Client: My starting design is a nanobody against prefoldin subunit 6 from Oikopleura dioica.

The target is: MSVDIQHILSNMQAGLQDQAAKVKEATKHRDNFAQNIAKLEAQLNETKVVMDELEKVEEGRNIFKLLGPCLVLQDKEIAMQTIKNRHSHMSSELKKTEDNTKKYSEQIIKEQAALNDLAEKAEQIRRAIQQQQQA

The nanobody is: QVQLVESGGGLVRTGGSLRLSCAASGSTLSRSAVKWYRQAPGLQREWIATILLLGLTLYASSVEGRFTGSRENEETVYLYLNNLEPEDTAVYYCEVQFYDSGESYWGQGTQVTVSS

In silico complex, binder last:
């Protein structure tokens, strides 16, 4: 029970550690993207509220933007287009973030299954060695 | 439960300034329009300012150039009243209208009195 068995057990342990690291890394990525979804949804709602309120503004009423201590007159059509562009950008970022969350969720499932398979093989080998020693 | 408290009113002389605040508890103002109204004795409530997100504001003609609204943080909005005149004497209210629910909440009001 020799150097060959010690090498086999060491390689199995390294393989388990490597596979566990893959699960952990994919989980970290998934969690990072998932945390951003709520923020992006809040920002999209913010831009939607502003667009809806700007659409209600009667003709001729001045719109101002506060820049530091100063109010700066804003052209309604330019302000609306700026907000629409912001909304479009954030919508694209949300979609990308949702896709990445899904991508890493699928990867976690795959890597966890691989970890479970390796752990099962490692247990089978460990039991076979133990049984051989009891003989 | 959302609760709104206006504050900052008081007695000032003509030409004076005040800073009103509208403070929310139980929610943030980040998903809402904040509007200021005032009601003088014997008159109907008058819209005076809307403070949108992203730094955008609107004003009634009677206060444009004298009043400035701003968001302090996610829970507090200010209305700066400058160059006050006796005609500005009123109870000032904030209304918060949440976009998602459509529900509006009102504060109890803060009294502003401008003397000659």
């Amino acid at each position: 029970m020799s150097v060959d068995i010690q090498h086999i057990l060491s390689n199995m342990q390294a393989g388990l550690q490597d596979q566990a690291a893959k699960v952990k890394e994919a989980t970290k990525h998934r969690d990072n993207f998932a945390q951003n979804i709520a923020k992006l949804e809040a920002q999209l709602n913010e831009t939607k509220v502003v667009m809806d309120e700007l659409e209600k503004v009667e003709e001729g009423r001045n719109i101002f933007k506060l820049l530091g201590p100063c109010l700066v007159l804003q052209d309604k059509e330019i302000a609306m287009q700026t907000i629409k562009n912001r909304h479009s950008h954030m919508s694209s970022e949300l979609k990308k973030t949702e896709d990445n969350t899904k991508k890493y969720s699928e990867q976690i499932i795959k890597e966890q299954a691989a970890l479970n398979d390796l752990a099962e093989k490692a247990e089978q080998i460990r039991r076979a060695i133990q049984q051989q020693q009891q003989a | 439960q959302v609760q709104l408290v206006e504050s900052g009113g008081g007695l000032v002389r003509t030409g004076g300034s005040l800073r009103l605040s509208c403070a929310a508890s139980g929610s943030t103002l980040s998903r809402s329009a904040v509007k200021w109204y005032r009601q003088a004795p014997g008159l109907q409530r008058e819209w005076i300012a809307t403070i949108l997100l992203l730094g955008l504001t609107l004003y009634a003609s009677s206060v444009e150039g004298r009043f400035t609204g701003s968001r302090e943080n996610e829970e507090t909005v200010y209305l700066y009243l400058n160059n006050l005149e006796p005609e500005d004497t009123a109870v000032y209210y904030c209304e918060v209208q949440f976009y998602d629910s459509g529900e509006s909440y009102w504060g109890q009001g803060t009294q502003v009195t401008v003397s000659s």

How does it sit?

Consultant: Mainly through CDR2. Numbering each chain sequentially, binder G55 and T57 form backbone hydrogen bonds with target strand residues L66 and F64. Binder L52, L53, L54 and L56 lie against the target helix bearing E46, V50, E53 and its own L54, while binder Y59 covers target F64 and L71. Framework residues and Y99 in CDR3 extend the interface. This pose and every outcome come from structure prediction and interface scoring, with no experiment to confirm them.

Client: What does L to I at position 58 of the binder do?

Consultant: Predicted binding is essentially unchanged, so the starting design remains the baseline. This CDR2 leucine rests on target V57 and R61. Isoleucine keeps V57 and trades R61 for I63, apparently an even exchange between similarly sized hydrophobic side chains.

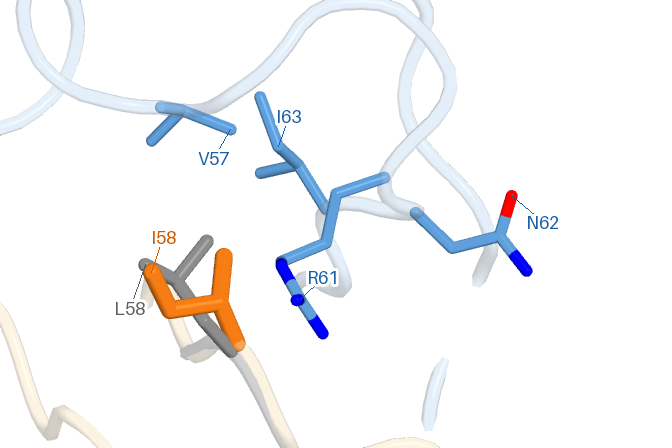
L to I at position 58, with the old side chain gray, the new one orange, and target V57, R61, N62 and I63 blue. Dashes in these pictures mark polar contacts in a single prediction; the text counts only contacts that most of the models share.

Client: How about S to Q at position 32 with L to F at position 53?

Consultant: That pair is inferior to the baseline by the score. Position 32, in CDR1, has no stable target contact either way. F53 keeps the leucine's contacts with target E46 and V50 and adds V49, but binder L54 loses E46 and V50, and binder L56 loses target L54. The ring may gain its contact by displacing its neighbors.

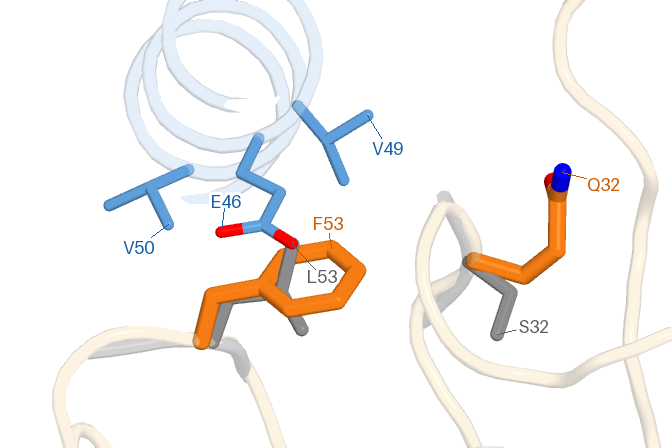
L to F at position 53 and S to Q at position 32, with target E46, V49 and V50.

Client: And L to R at position 52 with G to Y at position 55?

Consultant: Predicted binding is greatly reduced. In the baseline, L52 leans on target E53 and G55 pairs with the backbone of target L66. The variant cannot be placed reliably, so its contacts are unknown. Tyrosine may not fit where glycine approaches so closely, but either mutation could be responsible.

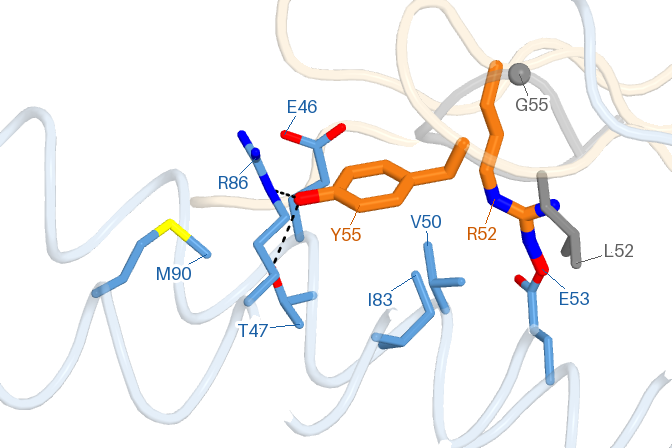
G to Y at position 55 and L to R at position 52, with target residues including V50, E53 and R86.

Client: What happens with Q to F at position 97, in CDR3?

Consultant: It is about level by the score and is not kept. Neither side chain touches the target consistently, so the added hydrophobic surface seems to have nothing to bury against.

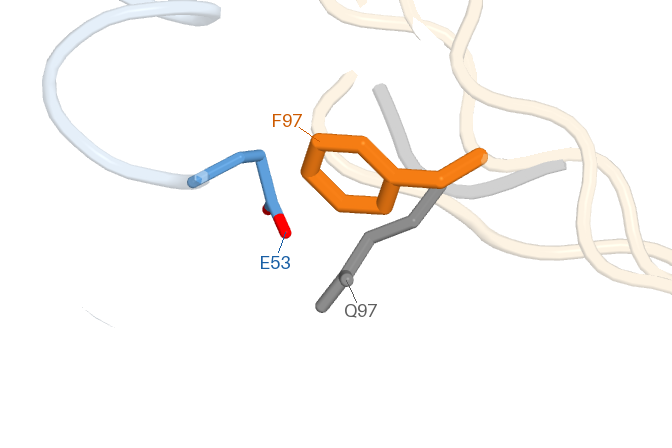
Q to F at position 97, with target E53.

Client: What about A to V at position 33 plus L to F at position 52?

Consultant: The combination is computed to be unfavorable. Position 33, in CDR1, makes no lasting contact before or after. F52 retains target E53 and reaches target L54, yet binder L54 comes away from target E46 and V50. Extra bulk may again unsettle the loop, though the valine's share is unknown.

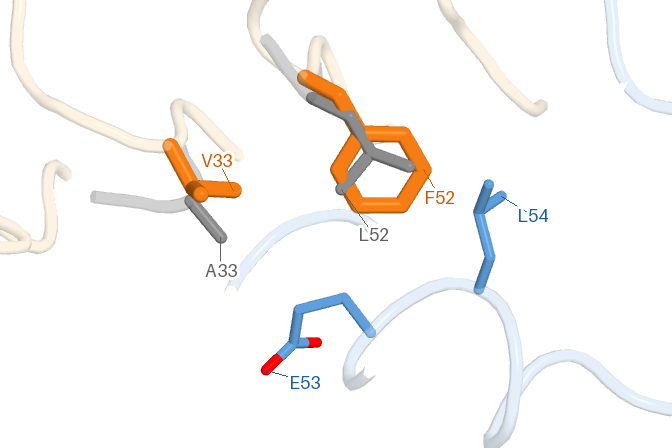
L to F at position 52 and A to V at position 33, with target E53 and L54.

Client: How does A to N at position 33 fare with L to R at position 54?

Consultant: It is far inferior by the score, with no dependable pose. Binder L54 ordinarily nestles among target E46, V50 and R86. Arginine might pair with E46, but it would also bring positive charge beside R86 and a nonpolar valine. That is a plausible cost, although the asparagine cannot be ruled out.

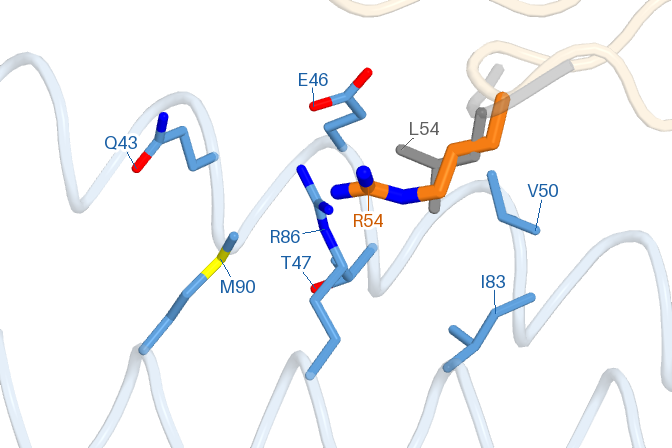
L to R at position 54, overlaid on the baseline pose, with target residues including E46, V50 and R86.

Client: And L to E at position 56 alone?

Consultant: Predicted binding is sharply reduced. This CDR2 leucine sits against target L54 and K65, whereas the glutamate variant finds no convincing placement. A nearby lysine might seem to invite an acid, but the likely penalty is stripping water from a charge while giving up hydrophobic packing.

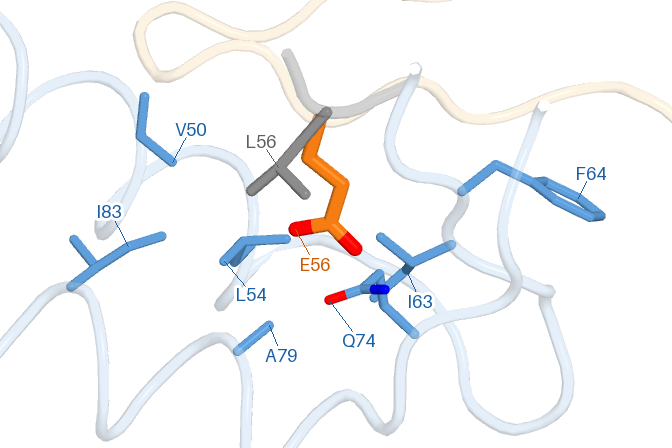
L to E at position 56, overlaid on the baseline pose, with target residues including V50, L54, I63 and I83.

Client: What comes of L to I at position 52 with Y to F at position 99?

Consultant: This trial is inferior by the score. Position 52 moves from target E53 to V50. F99 keeps target V49, adds E46 and hydrogen bonds to N45 through its backbone. The whole binder shifts: its K35 meets target E53, and its Y37 and W47 meet target K56. Meanwhile W47 leaves target R61, and binder L54 leaves target E46 and V50. The new contacts apparently fail to repay those losses.

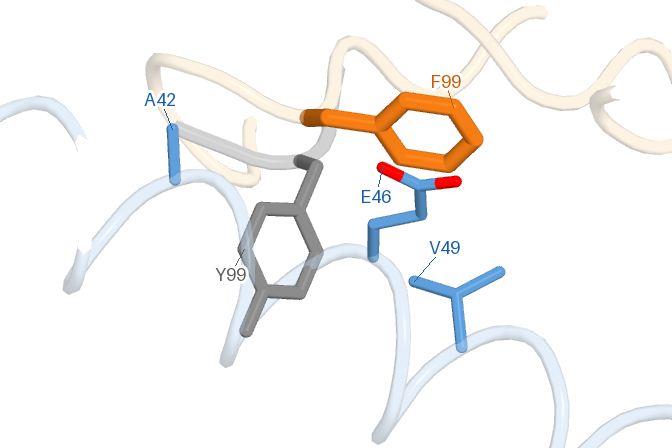
Y to F at position 99, with the old binder overlaid on the new pose beside target A42, E46 and V49.

Client: Suppose it is L to Q at position 52 and Y to E at position 99?

Consultant: That is computed to be strongly unfavorable, and no trustworthy pose emerges. The original side chains lie against target E53 and V49, respectively. Both replacements are more polar, and glutamate would approach an already acidic helix, so lost packing and repulsion could each contribute.

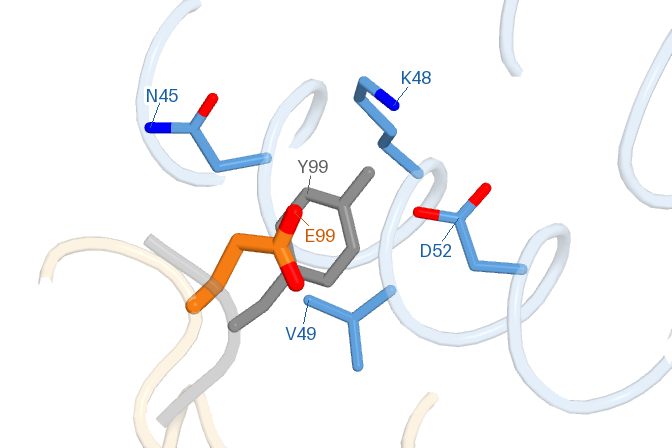
Y to E at position 99, with target N45, K48, V49 and D52.

Client: What does Y to L at position 59 give?

Consultant: Predicted binding is reduced. The tyrosine spans target F64 and L71, and its backbone hydrogen bonds to target R61. Leucine keeps only F64. Binder T57 also loses a hydrogen bond to the F64 backbone, and framework T68 parts from target L71. The larger ring seems to support the surrounding contacts too.

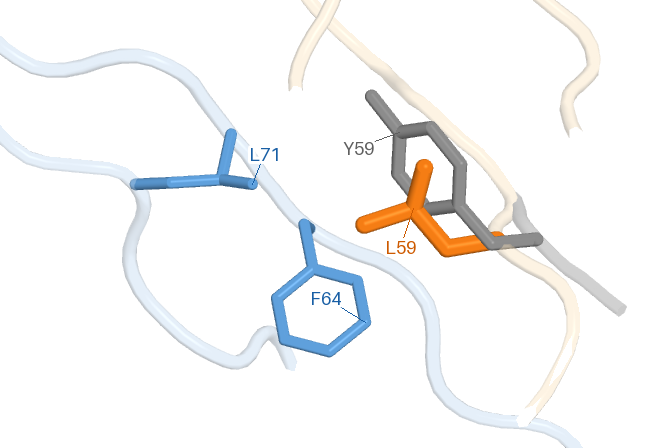
Y to L at position 59, with target F64 and L71.

Client: And S to Y at position 32 with L to P at position 58?

Consultant: By the score, that is far inferior. Binder S32 has no regular partner, L58 touches target V57 and R61, and the variant's position is too uncertain to read. Proline restricts the backbone and lacks an amide hydrogen, so it may distort the segment pairing with the target strand. Its effect is not isolated here.

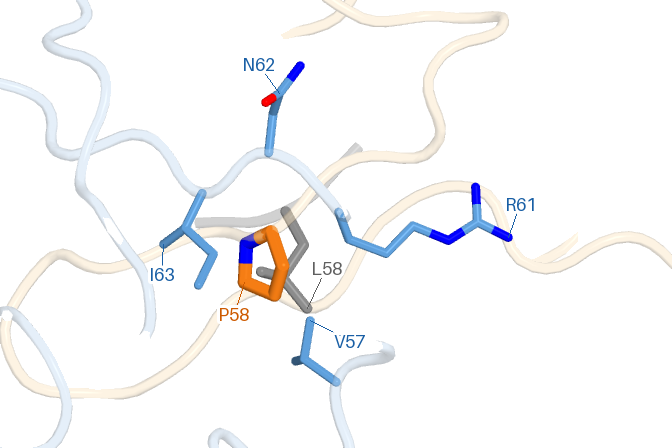
L to P at position 58, with target V57, R61, N62 and I63.

Client: What about L to Y at position 58?

Consultant: The mutation is computed to be roughly neutral, so leucine stays. Tyrosine preserves the contacts with target V57 and R61 and adds I63. The site appears to accept both branched and aromatic side chains without clearly rewarding size.

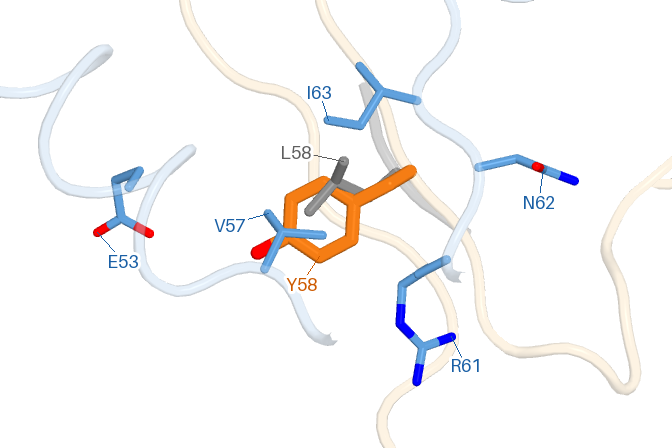
L to Y at position 58, with target residues including V57, R61 and I63.

Client: How do L to Y at position 53 and D to Y at position 100 fare?

Consultant: Together they are computed to be unfavorable. Position 100, in CDR3, only grazes target N45 in either form. Y53 holds target V50 but loses E46, binder L54 loses both, and binder L56 loses target K65. This resembles the trial with phenylalanine at 53, suggesting that a ring there disturbs CDR2.

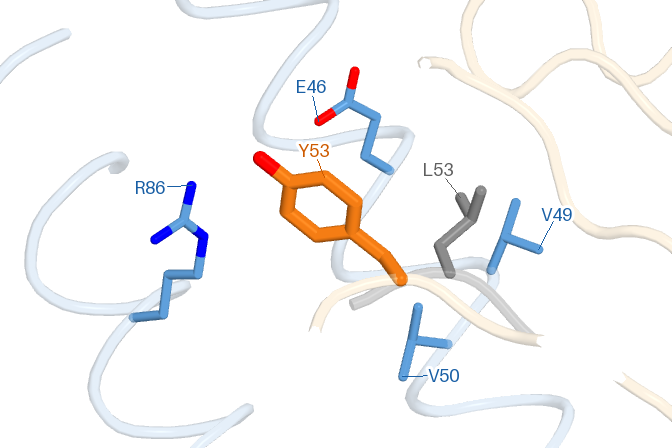
L to Y at position 53, with target E46, V49, V50 and R86.

Client: And D to G at position 100?

Consultant: Predicted binding is about the same, and the mutation is not carried forward. The aspartate's glancing contact with target N45 disappears with glycine, so it probably contributes little.

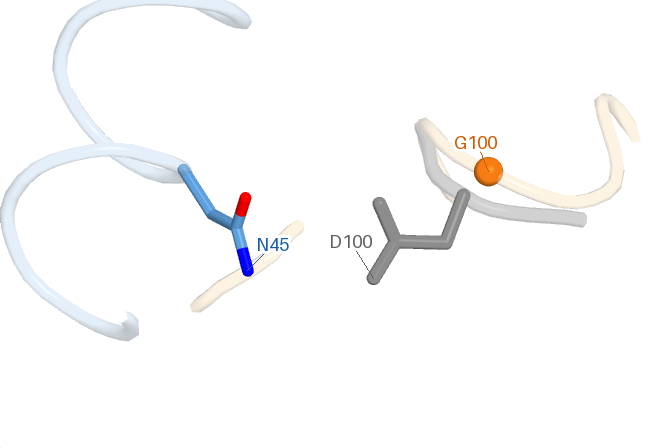
D to G at position 100, with target N45.

Client: What is the effect of L to N at position 52?

Consultant: It is computed to be highly unfavorable. Leucine lies along target E53, whereas asparagine leaves the binder without a credible pose. Glutamate has a nonpolar stem beneath its charged tip, which leucine may cover better than a polar amide. This single mutation also suggests that arginine and glutamine at 52 contribute to the losses in their paired trials.

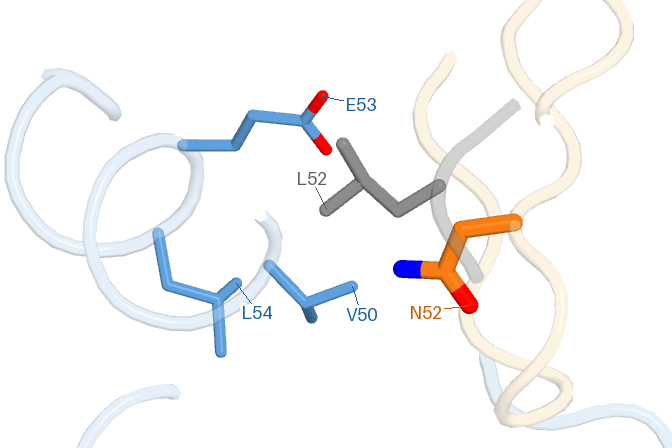
L to N at position 52, with target V50, E53 and L54.

Client: What about R to K at position 31 with Y to F at position 59?

Consultant: Predicted binding is reduced. In CDR1, R31 brushes target A42 and N45, and lysine brushes only N45. F59 keeps target F64 and the backbone hydrogen bond to R61 but loses L71, as leucine does there. Tyrosine's hydroxyl may help seat the ring, though the lysine could also matter.

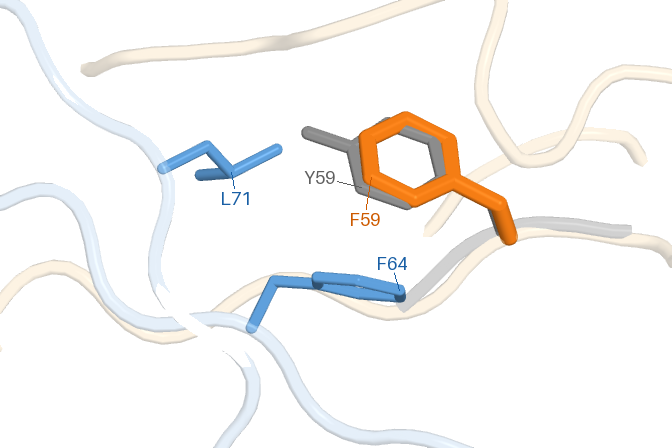
Y to F at position 59, with target F64 and L71.

Client: How does L to T at position 53 compare?

Consultant: It is superior by the score and becomes the baseline. Leucine's packing against target E46 and V50 gives way to a hydrogen bond with E46. Binder R31 also settles against target A42, and binder Y99 against E46. A small hydroxyl-bearing side chain suits a carboxylate and may let the other loops approach the helix.

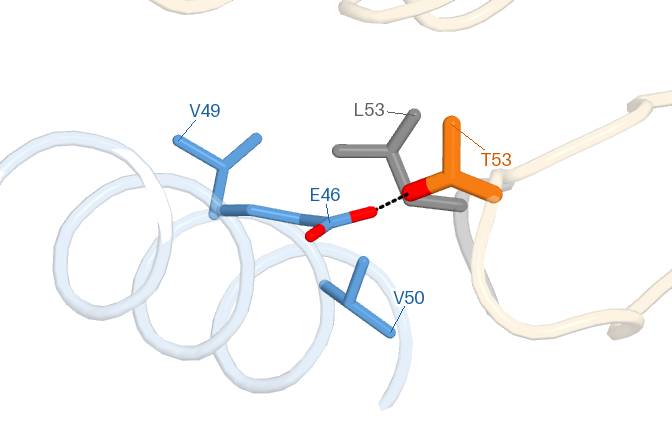
L to T at position 53, with target E46, V49 and V50.

Client: On that baseline, what about T to F at position 57 with L to I at position 58?

Consultant: Predicted binding is improved, and both mutations are kept. F57 preserves the backbone pairing with target F64, gives up threonine's side-chain hydrogen bond and covers target L71, which binder Y59 and T68 release. L58 only skims target V57 and N62 in this baseline, while I58 rests against V57 and R61. Isoleucine's neutrality in the starting design hints that the ring matters, but the background differs, so the credit stays with the pair.

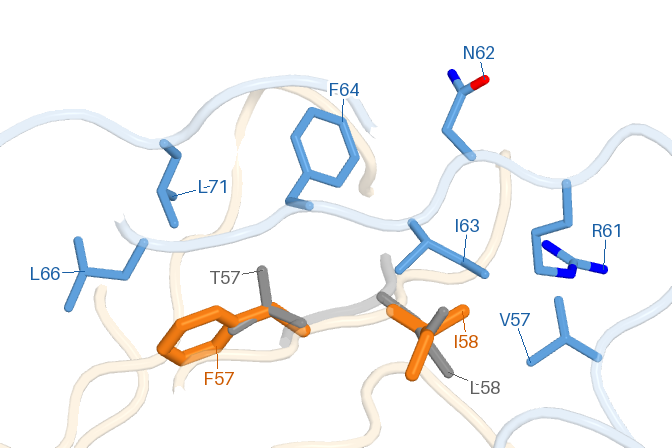
T to F at position 57 and L to I at position 58, with target residues including V57, R61, F64 and L71.

Client: Which design is best overall?

Consultant: The one carrying T53, F57 and I58: QVQLVESGGGLVRTGGSLRLSCAASGSTLSRSAVKWYRQAPGLQREWIATILTLGLFIYASSVEGRFTGSRENEETVYLYLNNLEPEDTAVYYCEVQFYDSGESYWGQGTQVTVSS

It is far superior to the start by the score, with moderate confidence in the modelled interface. Beyond CDR2, binder R31 hydrogen bonds to the backbone of target A42, and binder K35 forms a salt bridge with target E53, although it lies near the like-charged target K56.

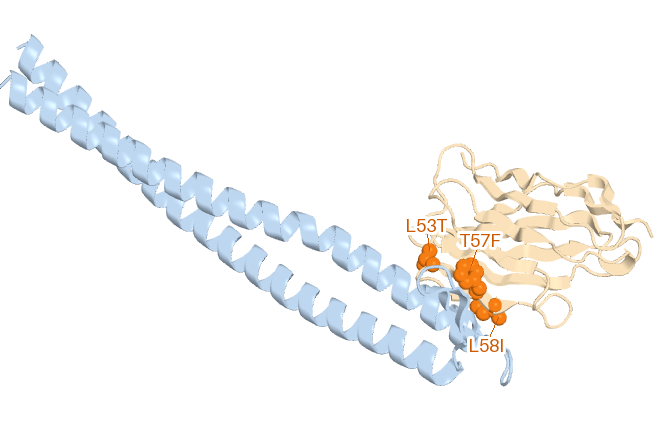
The whole final complex, with the target pale blue, the binder pale orange and the mutated side chains as orange spheres.

Client: So what does this target want from a binder?

Consultant: The predictions favor a CDR2 that pairs its backbone with the target strand at F64 and L66 while laying hydrophobic side chains against the neighboring helix. On the binder, that means leucines at 52, 54 and 56, glycine at 55, a small hydrogen-bonding residue at 53 and tyrosine at 59. Phenylalanine at 57 is favored together with isoleucine at 58, a fairly tolerant position. The single mutations at 97 and 100 offer no predicted gain.

They most clearly disfavor polar or charged replacements at 52 and 56. Paired trials also caution against rings at 52, 53 or 55, arginine at 54, proline at 58, and new contacts gained at the cost of lifting binder L54 off target E46 and V50.